# Side-chain changes in a minibinder against GvpR

A phenylalanine at the very end of the chain is the landmark of this site on GvpR, a gas vesicle protein from Desulfosporosinus.

The target sequence is: MDIQQLVNDVKTFFQSVLEKEANVIGVRRRENGWTVHVETIEDSDYQRRRALDDVVGIYEVEVSGTREILGYKRISLRERDEIGQIDGEDF

The starting minibinder, 64 residues long, is: SIATAQVTIPEEVDHYERGQQVMIELLARYGVTPDSDFEVWFFFRYSGKKRTWTIRVVLRIFNQ

Predicted starting complex, target first:
């Protein structure tokens, strides 16, 4: 199984099941699968009606060795790029 | 062991898609396969002055 396919499977899950645009920001190989971290634009209809910037969710997703999504949870929620230049300052 | 790659791209370029390309190249350079014990992380930084994204991809390979 190639890693690019794993990324695509997770993106497809978020789009088709959760109706969220998702972008993978981390992949960790486990003994029997993967842990994948994704960044999503939370459905921003609510935020846009309130004139807020897009809000992004960070999810931790557990994936089996056969590419089944075993579970996911939102581990963080923040405004995307609210000052534009702070994300990634630690490099 | 830790390996990194970094690129800066114009804001018009999709930084998520470019990040995936950088990851694939980094994985190939270090011989990482789906059976390898590894993790990879993406970091994105936007510069309003330059109107660019900087993408850093960090690969950690765990010795066994």
């Amino acid at each position: 199984m190639d890693i690019q396919q794993l990324v695509n499977d997770v993106k497809t899950f978020f789009q088709s099941v959760l109706e969220k645009e998702a972008n993978v920001i981390g992949v960790r190989r486990r003994e029997n699968g993967w842990t994948v971290h994704v960044e999503t634009i939370e459905d921003s209809d609510y935020q846009r009606r309130r004139a807020l910037d897009d809000v992004v969710g960070i999810y931790e997703v557990e994936v089996s060795g056969t590419r089944e999504i075993l579970g996911y949870k939102r581990i963080s929620l923040r405004e995307r790029d609210e000052i534009g230049q702070i994300d990634g300052e630690d490099f | 062991s830790i390996a990194t790659a970094q690129v800066t791209i114009p804001e018009e370029v999709d930084h998520y898609e470019r990040g995936q390309q950088v990851m694939i190249e980094l994985l190939a350079r270090y011989g990482v396969t789906p059976d390898s014990d590894f993790e990879v992380w993406f970091f994105f930084r936007y510069s309003g002055k330059k109107r660019t994204w900087t993408i850093r991809v960090v690969l950690r390979i765990f010795n066994q």

The binder's second strand pairs with the target strand running from I25 to R29. Its helix lies against target I3, Q4 and V7, and its sheet meets that terminal phenylalanine, F91. All structures and effects described here come from computation, and none has been checked at the bench. Each mutant is compared with the reference, meaning the best design up to that point.

## W41N

Binder W41, on the pairing strand, lies against target G26 and H37. Placed in the starting design, W41N shifts predicted binding very favorably.

The asparagine only grazes target I25 and G26, and binder E39 loses its salt bridge to target R28. No added contact explains the gain, so perhaps the bulky indole crowds the paired strands. This mutant becomes the reference.

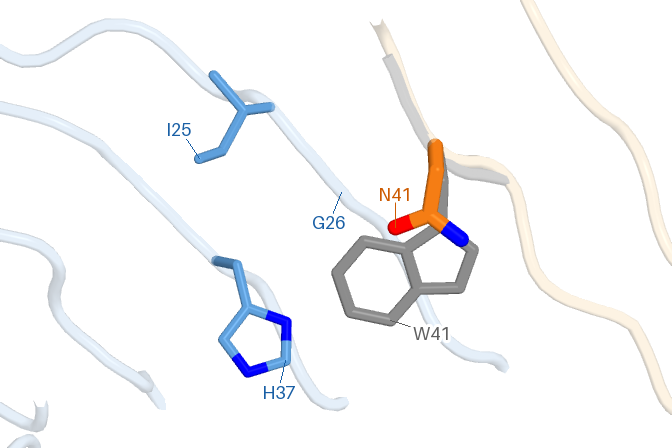
W41N, with the old side chain in gray, the new one in orange, and target I25, G26 and H37 in blue. In every panel, a dashed line is a polar contact in that particular model; only those that persist from model to model count as bonds in the text.

## F38S

Earlier in that strand, F38 nestles among target M1, I3, R29 and W34, with backbone hydrogen bonds to target R28 and R29. With F38S installed, the design is expected to prove a far inferior binder.

The mutant cannot be placed reliably on the target. Serine is probably too small and polar for this largely hydrophobic patch.

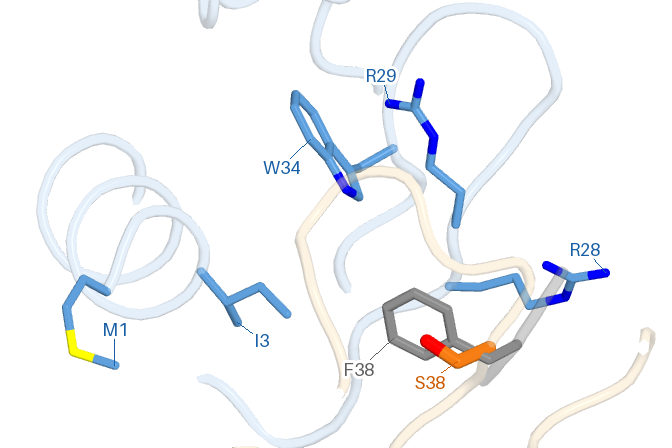
F38S with target M1, I3, R28, R29 and W34.

## Y16P

Y16, in the binder's helix, rests on target N23 and hydrogen-bonds to target E39. For Y16P, predicted binding is lower.

Proline still touches target N23, as binder F44 now does, but the hydrogen bond is gone. That loss and proline's tendency to strain a helix may both contribute.

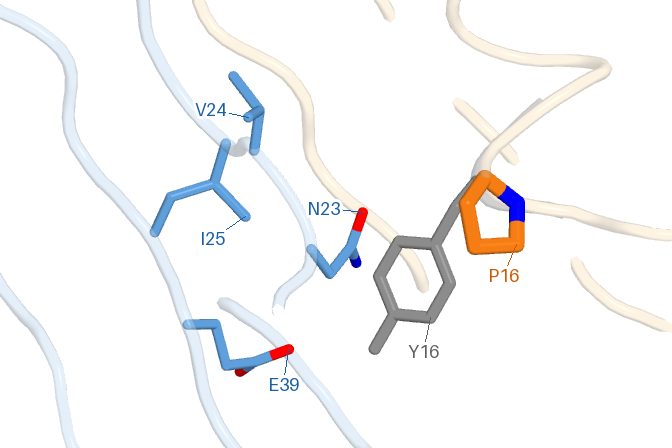
Y16P near target N23, V24, I25 and E39.

## E39D

The binder's own E39, on the pairing strand, lies along target R28. With E39D, modelled binding goes down sharply.

Aspartate keeps that contact, and binder V40 gains packing against target V27, so the contacts do not explain the drop. Aspartate's shorter reach and poorer strand propensity are plausible causes.

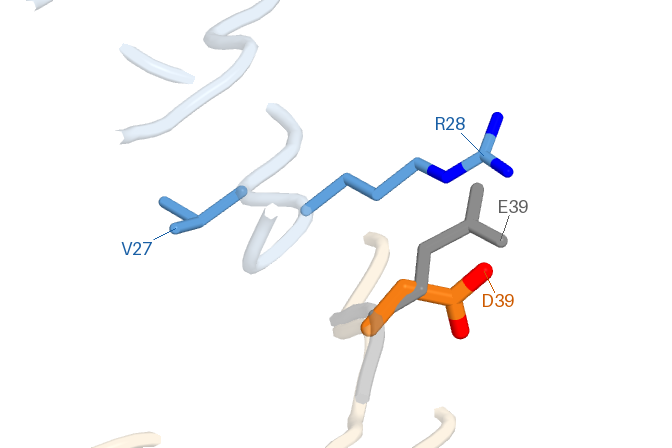
E39D beside target V27 and R28.

## P34Y

In a binder loop, P34 touches target M1 and makes a backbone hydrogen bond to target R29. Introduced into the reference, P34Y shifts computed binding unfavorably.

Tyrosine reaches target M1 and W34, and binder F38 and V40 settle onto target V27, but the hydrogen bond disappears. The large ring may pull the loop out of position.

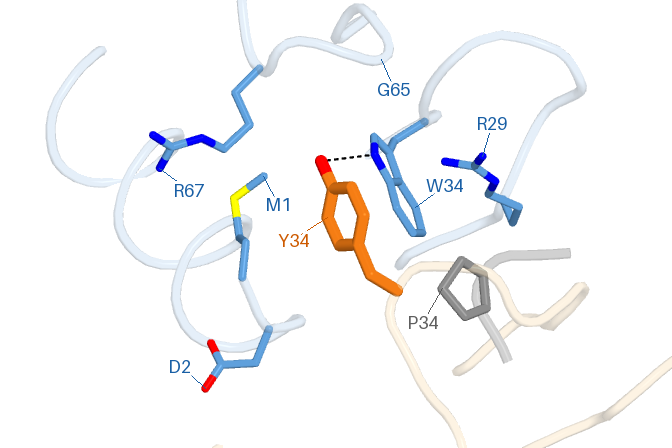
P34Y with target residues including M1, D2, R29 and W34.

## F44L

Late in the pairing strand, F44 only brushes target I25 and D87. Carrying F44L, the design is predicted to be a much poorer binder.

Leucine just reaches target E39. Binder I24 replaces M23 against target I3, binder F38 trades target W34 for V27, and binder V40 also meets that valine. This repacking may matter, but the local contacts leave so large a penalty unexplained.

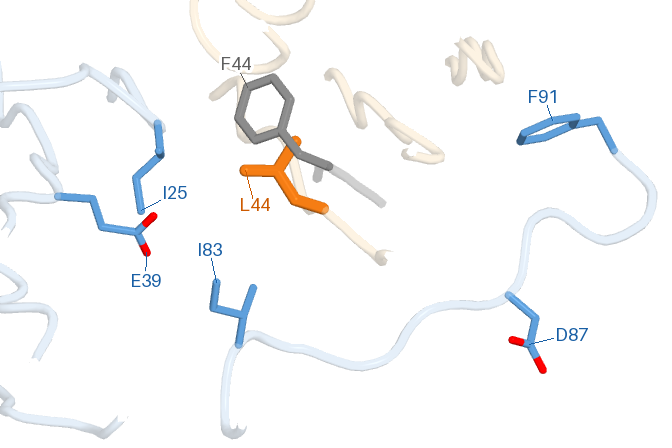
F44L amid target I25, E39, I83, D87 and F91.

## F38Y

The reference still has F38 tucked against target M1, I3, R29 and W34. For F38Y, expected binding is lower.

Tyrosine retains the backbone hydrogen bonds and the packing against target R29, but lets go of target M1, I3 and W34. Its hydroxyl is likely unwelcome in these nonpolar surroundings.

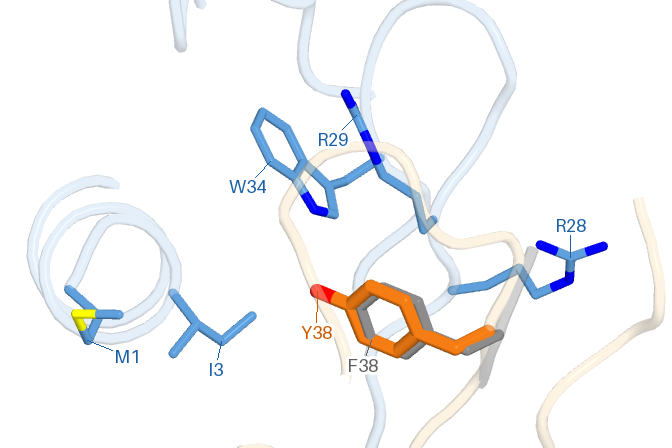
F38Y with target M1, I3, R28, R29 and W34.

## F42I

Binder F42 pairs backbone to backbone with target I25 and also packs against it. With F42I, predicted binding goes up.

Isoleucine keeps both interactions while the binder shifts on the target. Binder P34 gains target D2 and W34, binder F38 exchanges target W34 for V27, and binder M23 leaves target I3. A compact, β-branched side chain probably suits this strand and lets it seat better. The reference is now W41N/F42I.

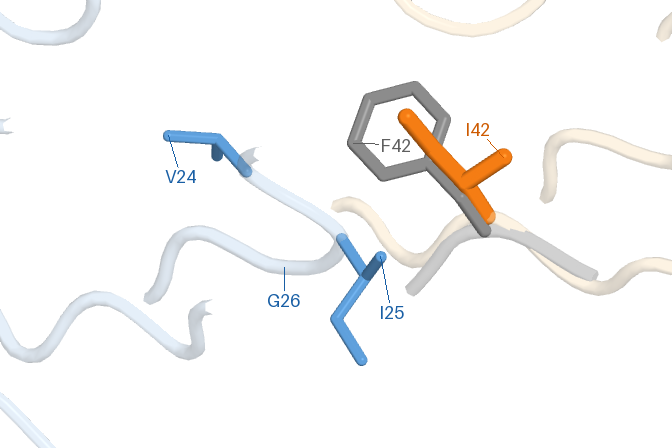
F42I opposite target V24, I25 and G26.

## V40I

In mid-strand, binder V40 meets target V27 through both backbone pairing and packing. V40I, placed in the new reference, leaves modelled binding about where it was.

Isoleucine does the same job, although binder P34 loses touch with target W34. The extra carbon seems to add little, and valine stays.

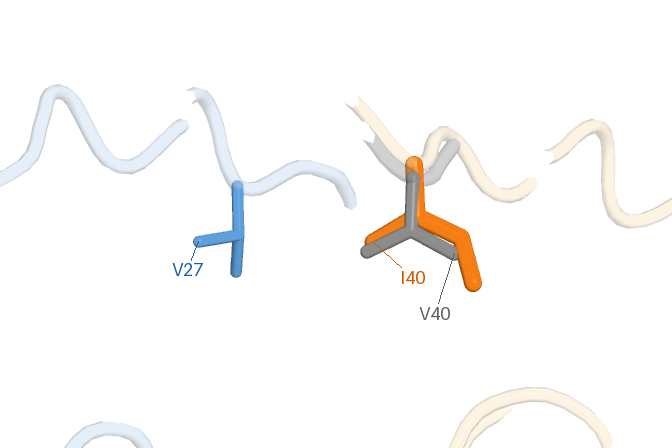
V40I opposite target V27.

## F44Y

In this reference, binder F44 skims target I25, D87 and F91. With F44Y installed, the design is expected to be a roughly equivalent binder.

Tyrosine makes only glancing contact with target I25 and F91, and its hydroxyl apparently finds no partner. The mutation is not kept.

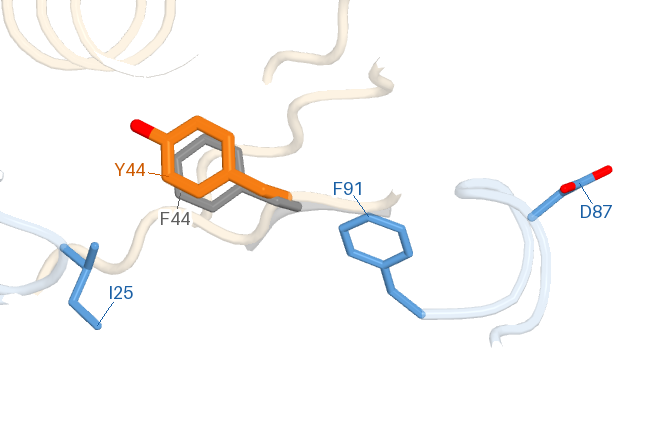
F44Y near target I25, D87 and F91.

## F43I

Its strand neighbor F43 leans on E89 and F91 in the target's tail. For F43I, predicted binding is essentially steady.

Isoleucine holds on to target F91 and gives up E89, suggesting that an aromatic ring is optional here. The reference is unchanged.

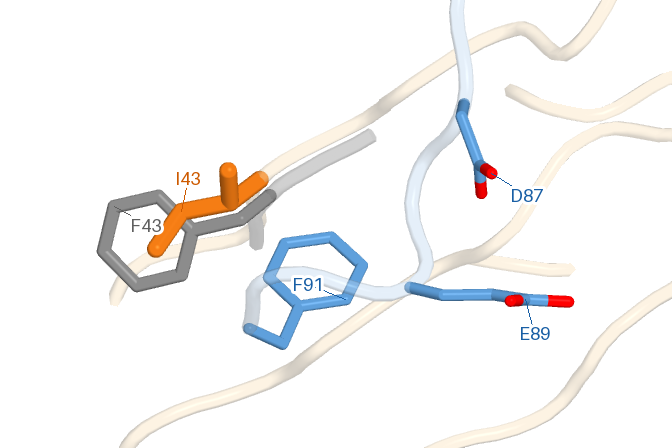
F43I beside target D87, E89 and F91.

## F43E

F43E puts a charge where the same binder ring meets target E89 and F91. Computed binding more or less stays put.

Glutamate also contacts only target F91, presumably through its methylenes, with the carboxylate left in solvent. Binder F43 is retained.

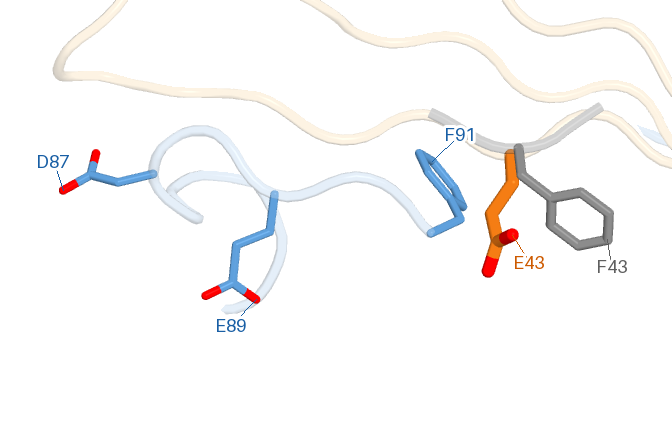
F43E beside target D87, E89 and F91.

## P34E

The binder's loop residue P34 now touches target D2, I3 and W34, and hydrogen-bonds to target R29. Putting P34E into the reference leaves predicted binding little changed.

Glutamate sheds the packing, and binder F38 loses target I3, but the backbone hydrogen bond survives. Set beside P34Y, this suggests that the bond matters more than the packing, though the two mutants have different backgrounds. Proline stays.

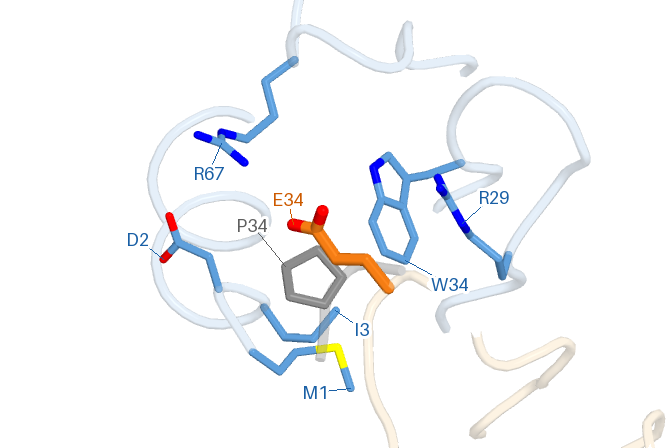
P34E with target residues including D2, I3, R29 and W34.

## S36T

In the same binder loop, S36 scarcely reaches target R29. With S36T in place, the design is predicted to prove a comparable binder.

Threonine is just as peripheral, which probably explains the indifference, and binder P34 slips off target W34. The mutation is not carried forward.

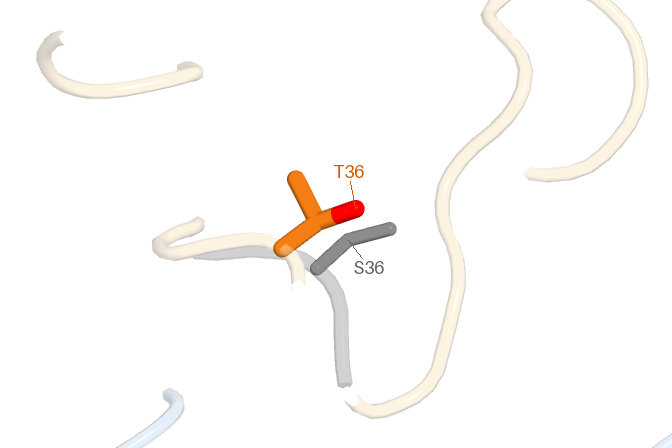
S36T, with no target residue near enough to draw.

## F38M

On the pairing strand, F38 now lies against target I3, V27 and R29, with backbone hydrogen bonds to target R28 and R29. For F38M, modelled binding is about level.

Methionine covers target I3 and V27 and preserves the backbone pairing with R29, though the other contacts lapse. Unlike serine or tyrosine, it is both sizable and nonpolar, which may be what this position needs. The reference keeps phenylalanine.

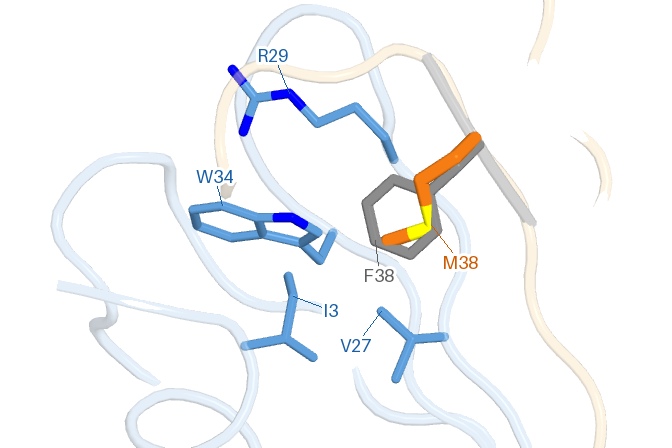
F38M among target I3, V27, R29 and W34.

## F62D

In the binder's terminal loop, F62 rests against target R28. With F62D, expected binding hardly moves.

Aspartate finds no lasting contact, despite its complementary charge. Target R28 also loses its salt bridge with binder D37 and its hydrogen bond with binder F38, which regains target W34. These interactions with the arginine appear dispensable, and the reference stands.

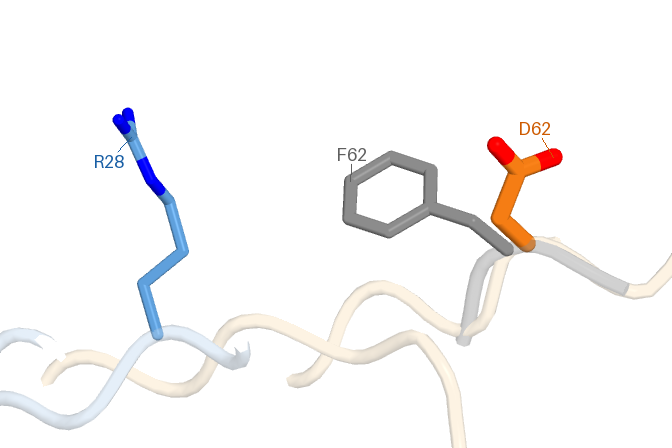
F62D near target R28.

## F44N

F44N replaces the binder ring that lightly touches target I25, D87 and F91 with a small amide. In the reference, it leaves predicted binding much as it was.

Asparagine grazes target G84, Q85 and F91, and binder Y16 gains a hydrogen bond to target R80. Ring loss alone therefore seems a poor explanation for F44L, although that mutant lacks F42I. F44N is not adopted.

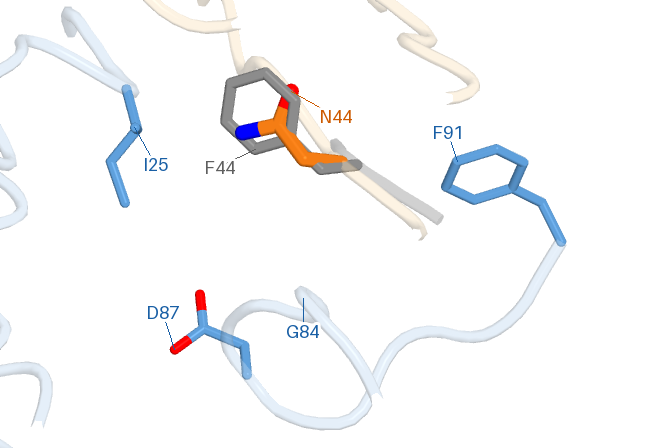
F44N near target I25, G84, D87 and F91.

## W41N/F42I and what GvpR wants

The best design overall is W41N/F42I, which has a confidently modelled interface and is predicted to bind far better than the start.

Its sequence is: SIATAQVTIPEEVDHYERGQQVMIELLARYGVTPDSDFEVNIFFRYSGKKRTWTIRVVLRIFNQ

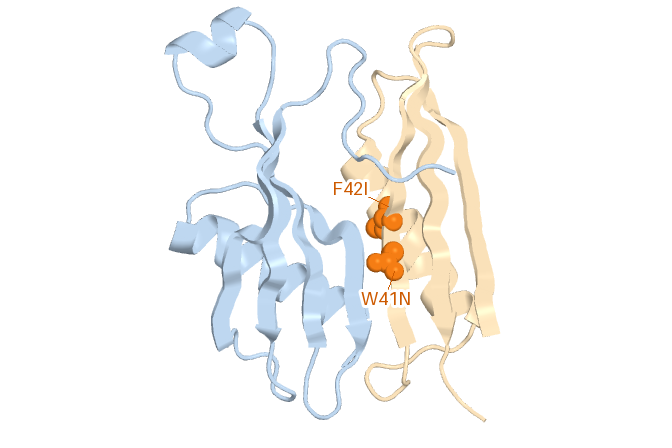
The final complex, with GvpR in pale blue, the binder in pale orange, and the W41N and F42I side chains as orange spheres.

The predictions favor a binder strand that pairs through positions 38, 40 and 42 with target R29, V27 and I25. They prefer a large nonpolar side chain at 38, phenylalanine or methionine, with valine or isoleucine at 40 and isoleucine over phenylalanine at 42. At binder position 41, across from target G26, asparagine does far better than tryptophan. Around this core they favor binder E39 along target R28, binder Y16 hydrogen-bonded to target E39, and a loop that keeps the backbone hydrogen bond from position 34 to target R29.

Binder positions 36, 43 and 62 accept the mutations tried without clear benefit, and 44 accepts tyrosine or asparagine alongside I42. The predictions argue against proline at 16 and tyrosine at 34 or 38, and most strongly against serine at 38, aspartate at 39 and, at least alongside binder F42, leucine at 44.